# Nanobody side chains at the surface of cyanate hydratase

The target was cyanate hydratase: MAGTEISAITTKLLEAKKAKGITFADLEQLLGRDEVWIAAVIYRQASASVDEAEKLLHCLGLSDDLVPELTAPSVKGLGPVVPTDPLIYRFYEIMQVYGMPMKEVIHEKFGDGIMSAIDFTLDIEKEADPKGDRVKVTMNGKFLPYKKW

The starting nanobody, numbered sequentially along its chain, was: QVQLQESGGGLEQAGDSLRLSCAASGLTDSIKAMGWFRQAPGKEREFVAYILSSVDFTYYTNSVKGRFTISRDNAKNTVYLQMNSLKPEDTAVYYCARLRYGLKPKKPRNYDYWGQGTQVTVSS

This is the structural model for those sequences.
């Protein structure tokens, strides 16, 4: 599962972050990048520039020796297995139930194509509600029409 | 339970300086992530400055960069806003607030404790 492929650098950065009491939102302010993108760098699902890696390591009190690993192209994806972690699985469940409806509505509005996961942003917000806090996930991706040839 | 009390507001001339204080009581950890907001008459409360004490990080809205400095005194559980080169546009009620854990500093809804505010008036 995805947890068994977590790299040593990911663990080191998360431990340093926890030890300093720095949140992802704090890192967003410090680095000027979205908190989810920074988490993706830490989980080796995105690559930082040298400047971004240096700032991240400095904020966490870690050696610049780690810069090459944070800047190298990473292997994207969690592999073929559906995660059993309950939070992650619920996003899979959302696609199982709503994926085809979402595709239909998107195609009605935009035509035949896909939403980019490369020219893309992802935002997480805590939204207050009298019945309990809500997780608000906003995905914004460029629409890519299928090319004709 | 946290209580925040602003002080130090007043009437100033353009170009003058003023220092606001925000004393926190209750939870000593309450000043780790603190912000200042301001509200001019007829306008929404707007973000001014933020301090994250654990790494000595500060952040400012563009209109106050270079003029305002946020700082802290952990021994007194007090956050300060040093306001230099005051402009009439800085006229507002100034509020300090505590950022909820893990949330971003610019949105007022992300703060769970607020002071009562202190008036700053800048005449030309």
């Amino acid at each position: 599962m995805a947890g068994t492929e977590i790299s040593a650098i990911t663990t080191k950065l998360l431990e340093a972050k926890k030890a300093k009491g720095i949140t992802f939102a704090d890192l967003e302010q410090l680095l000027g990048r979205d908190e989810v993108w920074i988490a993706a760098v830490i989980y080796r699902q995105a690559s930082a520039s040298v400047d971004e890696a240096e700032k991240l390591l400095h904020c966490l009190g870690l050696s610049d020796d780690l810069v090459p690993e944070l800047t190298a192209p990473s292997v994207k994806g969690l592999g073929p297995v559906v995660p059993t972690d309950p939070l992650i699985y619920r996003f899979y469940e959302i696609m199982q139930v709503y994926g085809m409806p979402m595709k239909e509505v998107i195609h009605e509005k935009f035509g035949d194509g896909i939403m980019s996961a490369i020219d893309f942003t992802l935002d997480i917000e805590k939204e207050a509600d009298p019945k309990g806090d809500r997780v608000k996930v906003t995905m914004n991706g460029k629409f890519l029409p299928y090319k004709k040839w | 339970q946290v209580q925040l009390q602003e002080s130090g507001g007043g009437l100033e001339q353009a170009g003058d300086s003023l220092r606001l204080s925000c004393a926190a009581s209750g939870l000593t950890d309450s000043i780790k992530a603190m912000g200042w907001f301001r509200q001019a008459p007829g306008k929404e409360r707007e973000f001014v400055a933020y301090i994250l004490s654990s790494v000595d990080f500060t952040y400012y809205t563009n209109s106050v960069k270079g003029r305002f400095t946020i700082s802290r005194d952990n021994a007194k559980n007090t956050v300060y806003l040093q306001m230099n080169s005051l402009k009439p546009e800085d006229t507002a009620v100034y509020y300090c607030a505590r950022l909820r854990y893990g949330l971003k500093p610019k949105k007022p809804r992300n703060y769970d404790y607020w002071g009562q505010g202190t008036q700053v008036t800048v005449s030309s």

All structures and binding outcomes described here came from computation, and none was measured.

## The target's acidic patch and the surface around it

Round 1 made the binder changes L52N and K104R, and predicted affinity increased. In CDR2, L52 had only rested against target D26, whereas N52 also hydrogen-bonded to it. In CDR3, R104 kept the lysine's salt bridges to an acidic patch of target E28, D34, E35 and D123, and added a hydrogen bond to the target backbone at I124. Either new bond could have helped, and both changes entered the running best.

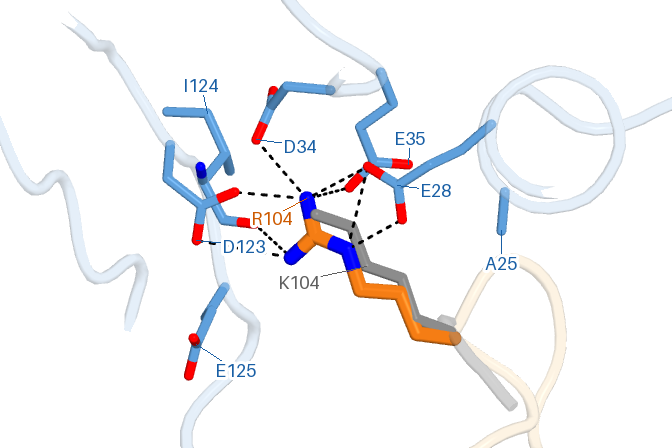
K104R near target E28, D34, E35, D123 and I124, with the old side chain in gray, the new one in orange and target residues in blue. Dashes in these pictures mark polar contacts in a single prediction; the text counts only contacts that most of the models share.

Round 2 combined N52L with Y101L and scored far below the running best. The variant could not be placed reliably on the target. It lacked both the amide that had bonded to target D26 and the CDR3 ring that had lain against target T23, so the cost could not be assigned to either change.

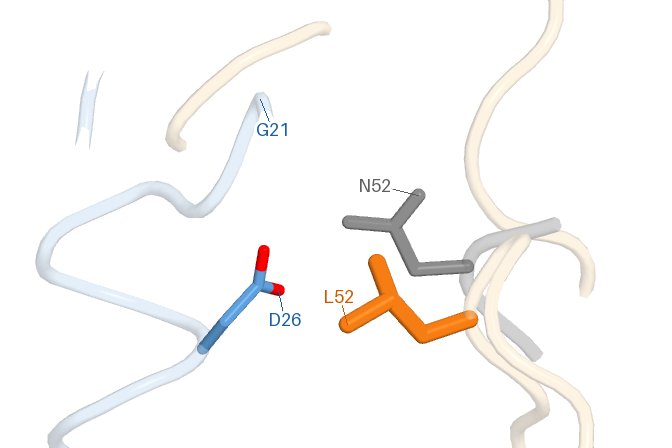
N52L beside target G21 and D26.

Round 3 tried L103E, which was predicted to be beneficial and was carried forward. The CDR3 leucine had leaned on target K126, and glutamate turned that contact into a salt bridge, a plausible source of the gain. The binder also shifted: its V55 met target D26 and L30, while its Y50 and F57 lost contact with target D26 and its P105 drew back from target Q29.

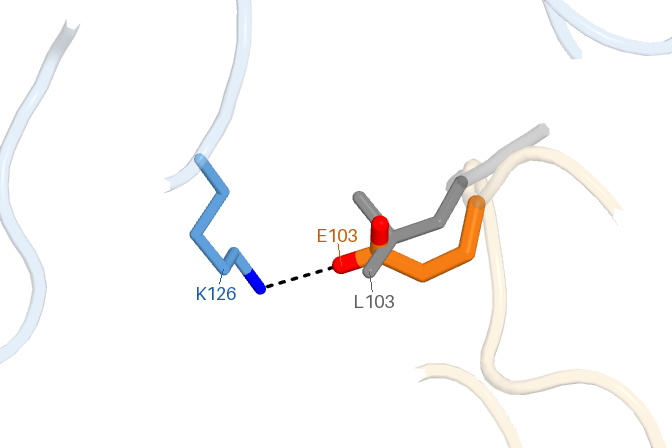
L103E beside target K126.

In round 4, Y101Q and R104G had a strongly negative predicted effect. No dependable binding geometry emerged. Glycine removed the charged side chain that had engaged the target's acidic patch, and glutamine replaced the ring against target T23. Either loss may have mattered.

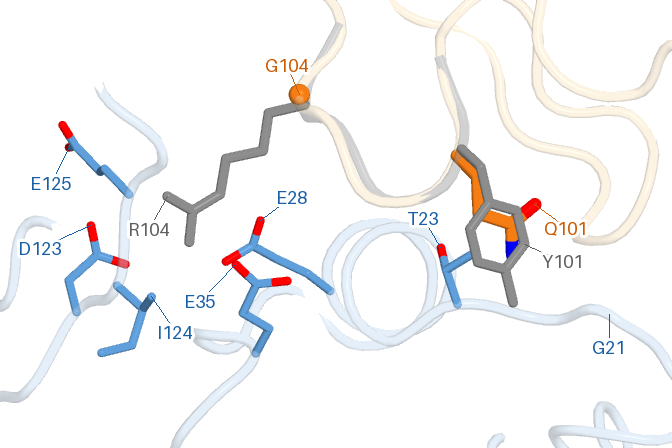
R104G and Y101Q laid onto the earlier design's pose, near target T23, E28, E35 and D123.

## The target's surface from T23 to L30

Round 5 introduced G102I, and predicted affinity decreased sharply. This CDR3 glycine had only grazed target T23 and A25, yet with isoleucine the binder's placement became uncertain. There may have been no room for a branched side chain, or the loop may have needed glycine's backbone freedom.

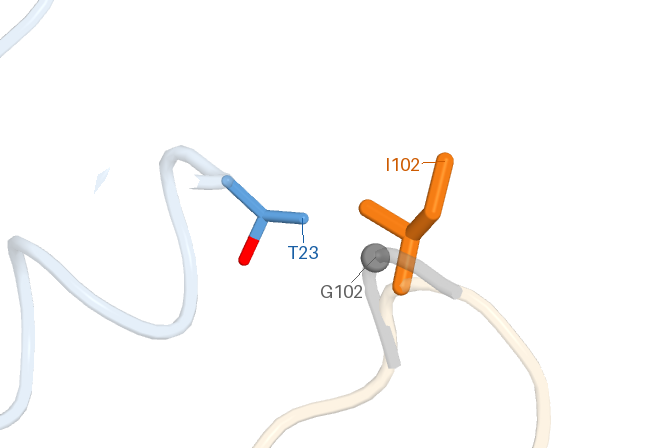
G102I next to target T23.

Round 6 paired N52H with F57L and was inferior by the score. Binder N52 had been hydrogen-bonding to target D26 and Q29; histidine kept the D26 bond but traded Q29 for the target backbone at G21. Binder F57 had touched target Q29, while leucine lay against target D26 and L30. With neighbouring contacts both gained and lost, no clear cause stood out.

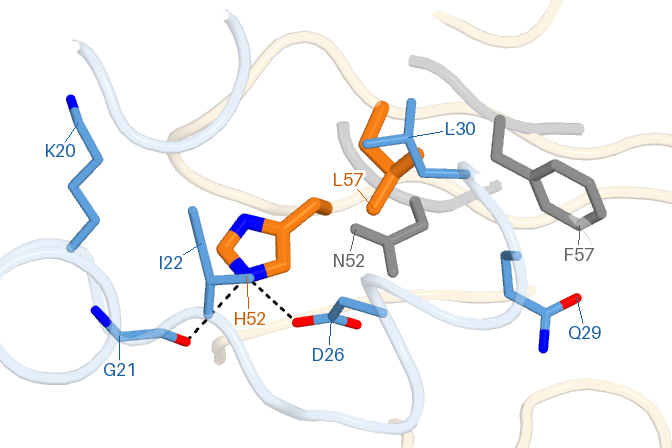
N52H and F57L near target G21, D26, Q29 and L30.

Round 7 tested G102Q, which was predicted to be highly deleterious. Again, no trustworthy complex was obtained. A polar side chain had now fared as poorly as a hydrophobic one, suggesting that space or loop shape near target T23 and A25 mattered more than polarity.

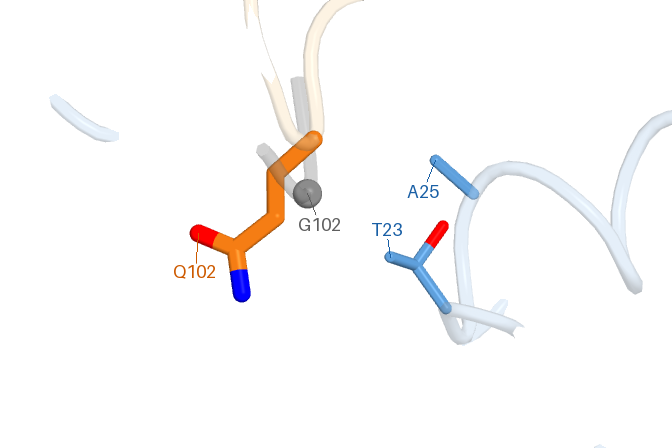
G102Q next to target T23 and A25.

Round 8 made N52H alone and scored below the running best. Histidine bonded to target D26 but not Q29, and binder V55 came away from target D26 and L30. The bulkier ring may have fitted less well than the amide. It also showed that a decrease like that in round 6 did not require F57L.

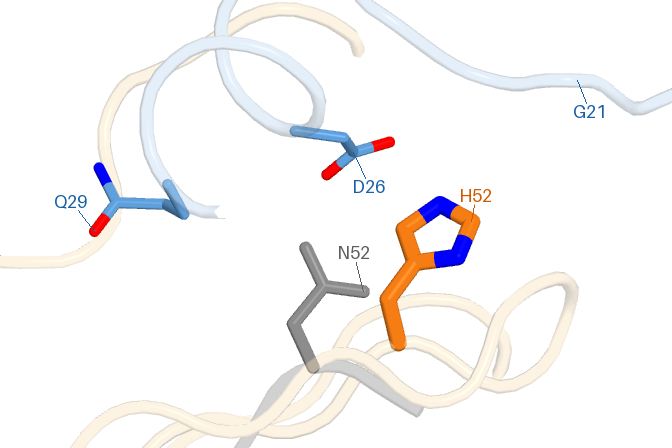
N52H with target G21, D26 and Q29.

## CDR3 at the acidic patch, and the neighbouring CDR2

In round 9, R104H caused a large decrease in predicted affinity. Histidine touched target A25 and hydrogen-bonded to target E28, but the arginine's salt bridges were gone. Being shorter and mostly uncharged at neutral pH, histidine probably could neither span the acidic patch nor offset its charge.

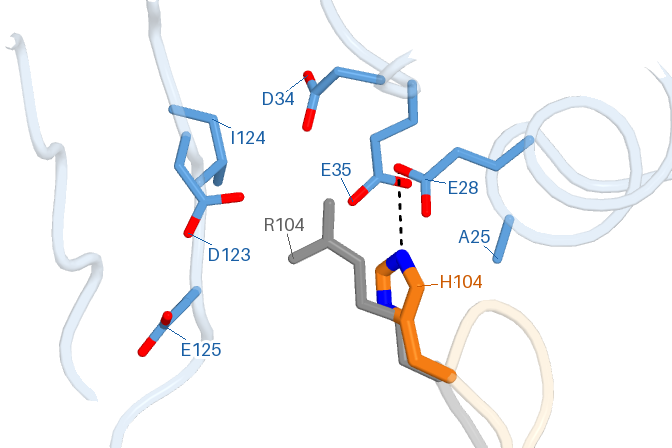
R104H among target A25, E28, D34, E35 and D123.

Round 10 brought V55Q and P105M together and scored far above the running best, so both were kept. Binder V55 had sat against target D26 and L30, but glutamine found no lasting partner. Binder P105 had only brushed target Q29, while the longer, flexible methionine settled against it.

The binder also moved. Its Y50 regained a hydrogen bond to target D26, its N52 left D26 and bonded to the target backbone at K20, and its E103 lost the salt bridge to target K126. The gain may have come from the methionine contact, the new orientation or both, and neither change was tested separately.

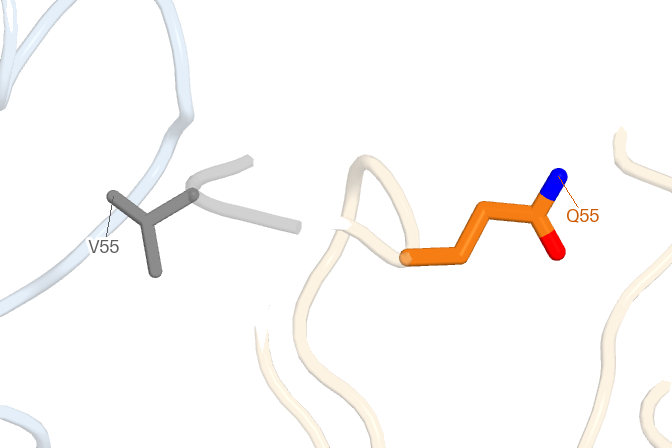
V55Q, with the old binder laid onto the new pose.

Round 11 combined D56R with R104K, and the predicted effect was strongly negative. Binder D56 had formed a salt bridge with target K20, so arginine put like charges side by side. At binder position 104, lysine still paired with target E28 and D123 but no longer with D34 and E35. Both the repulsion and the reduced charge pairing were plausible causes.

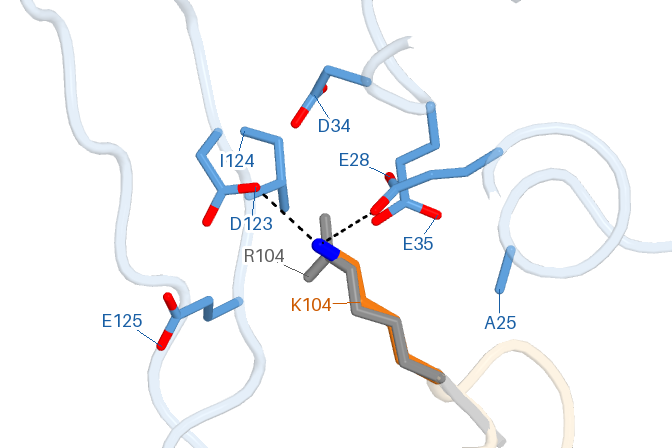
R104K facing target E28, D34, E35 and D123.

## Contacts with target Q29, T23 and K20

Round 12 made Y59V and Y101L, which together were predicted to be neutral, leaving the running best unchanged. In CDR2, valine kept the tyrosine's contact with target Q29 but lost its hydrogen bond. In CDR3, leucine scarcely reached target T23, where the ring had rested. Neither tyrosine appeared essential in this orientation, although Y101L might have behaved differently in round 2.

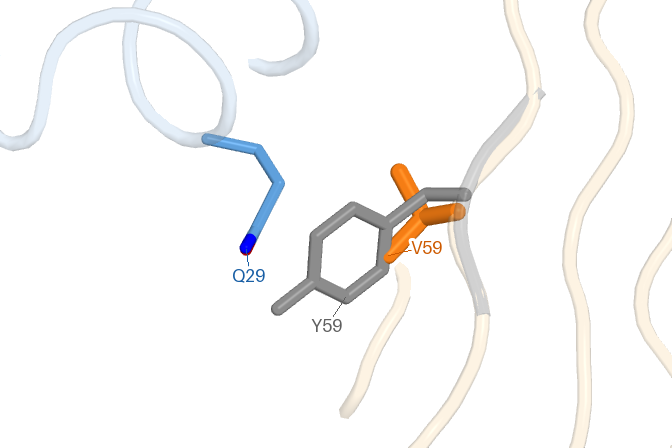
Y59V beside target Q29.

With D56E in round 13, predicted affinity stayed about the same, and the change was not adopted. Glutamate preserved both the packing and the salt bridge with target K20, suggesting that charge mattered more here than length.

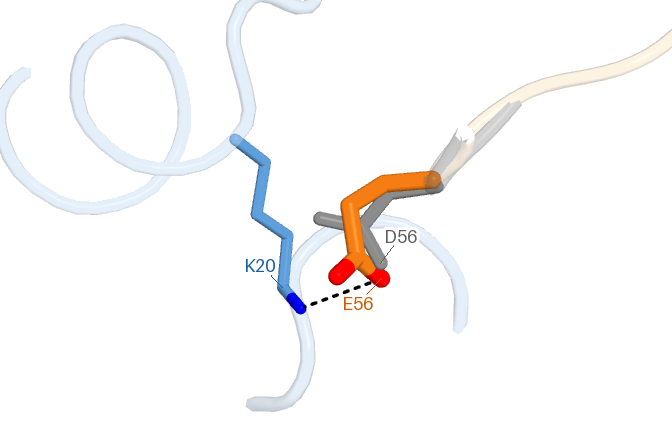
D56E beside target K20.

Round 14 tried S54R, which scored about level with the running best and was not kept. The CDR2 serine had hydrogen-bonded to the target backbone at K20. Arginine bonded to the backbone of target A19 instead and lay along K20 and G21, apparently an even trade.

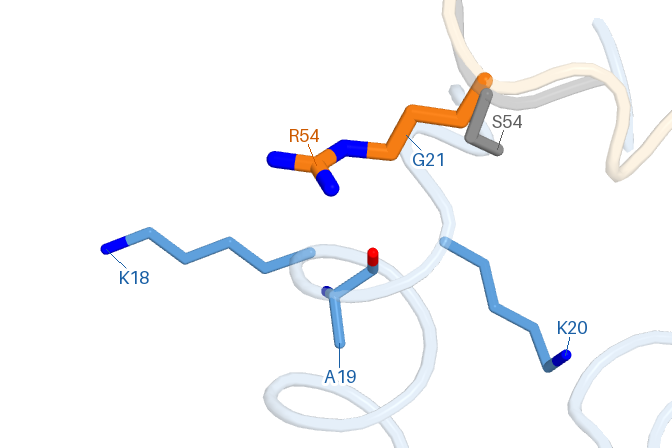
S54R along target K18, A19, K20 and G21.

## CDR2 around target D26

In round 15, F57Y was inferior by the score. Binder F57 had nestled against target D26, L30 and C59, and tyrosine lost the C59 contact. Its added hydroxyl may have been poorly accommodated beside the largely nonpolar leucine and cysteine.

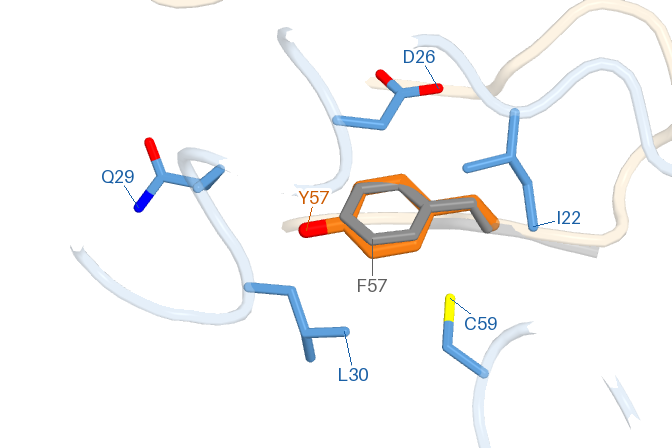
F57Y near target D26, L30 and C59.

Round 16 introduced N52D, and predicted affinity decreased steeply. Binder N52 had bonded to the target backbone at K20 and G21, whereas the variant had no reliable placement. Aspartate is similar in shape, but it cannot donate side-chain hydrogen bonds and would bring negative charge near target D26. Either property could explain the loss.

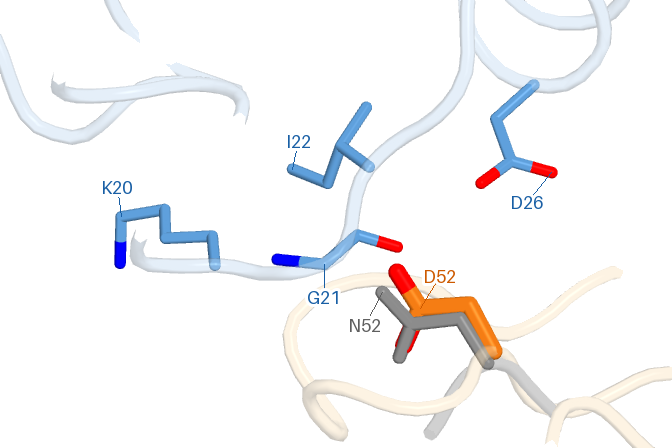
N52D laid onto the earlier design's pose, near target K20, G21, I22 and D26.

Round 17 joined Y50G with F57I, a pair predicted to be severely deleterious. Glycine lost the tyrosine's hydrogen bond and packing with target D26, and isoleucine reduced the phenylalanine's contacts to a faint touch on target C59. Binder N52 also moved from the target backbone to D26. The rings may have helped seat CDR2, but their separate contributions were not resolved.

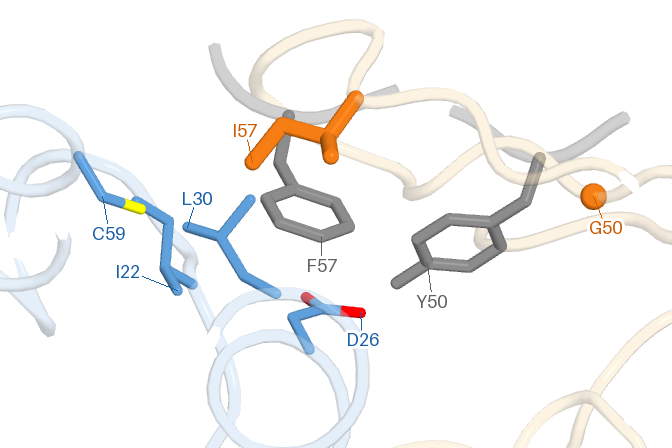
F57I and Y50G near target I22, D26, L30 and C59.

## The whole interface

The best design overall came from round 10. It carried L52N, V55Q, L103E, K104R and P105M, scored far above the start and had a confidently predicted interface.

Its sequence was: QVQLQESGGGLEQAGDSLRLSCAASGLTDSIKAMGWFRQAPGKEREFVAYINSSQDFTYYTNSVKGRFTISRDNAKNTVYLQMNSLKPEDTAVYYCARLRYGERMKKPRNYDYWGQGTQVTVSS

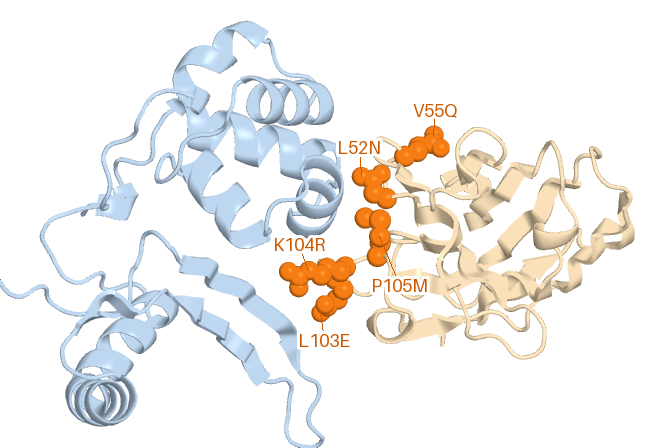
The final complex, with the target in pale blue, the binder in pale orange and the side chains that differ from the start as orange spheres.

In the binder's CDR3, the predictions favored a long, positive side chain at 104, with arginine spanning target E28, D34, E35 and D123. They also favored glycine at 102, and M105 against target Q29 when introduced with Q55. Binder E103 was favored on arrival, although its salt bridge did not survive the later shift.

In the binder's CDR2, they favored a small, neutral hydrogen-bond donor at 52, an acid of either length at 56 facing target K20, and the aromatic pair Y50 and F57 over target D26, L30 and C59. Binder positions 54, 59 and 101 touched the target but tolerated substitution in the final orientation. Binder K106 also met target Q29 but was never varied.

The predictions argued against bulk at binder position 102, histidine at 104, histidine or aspartate at 52, and tyrosine at 57. On the less direct evidence of paired changes, they also disfavored removing the rings at 50 and 57 together, or placing a positive charge opposite target K20 while giving up the binder's R104.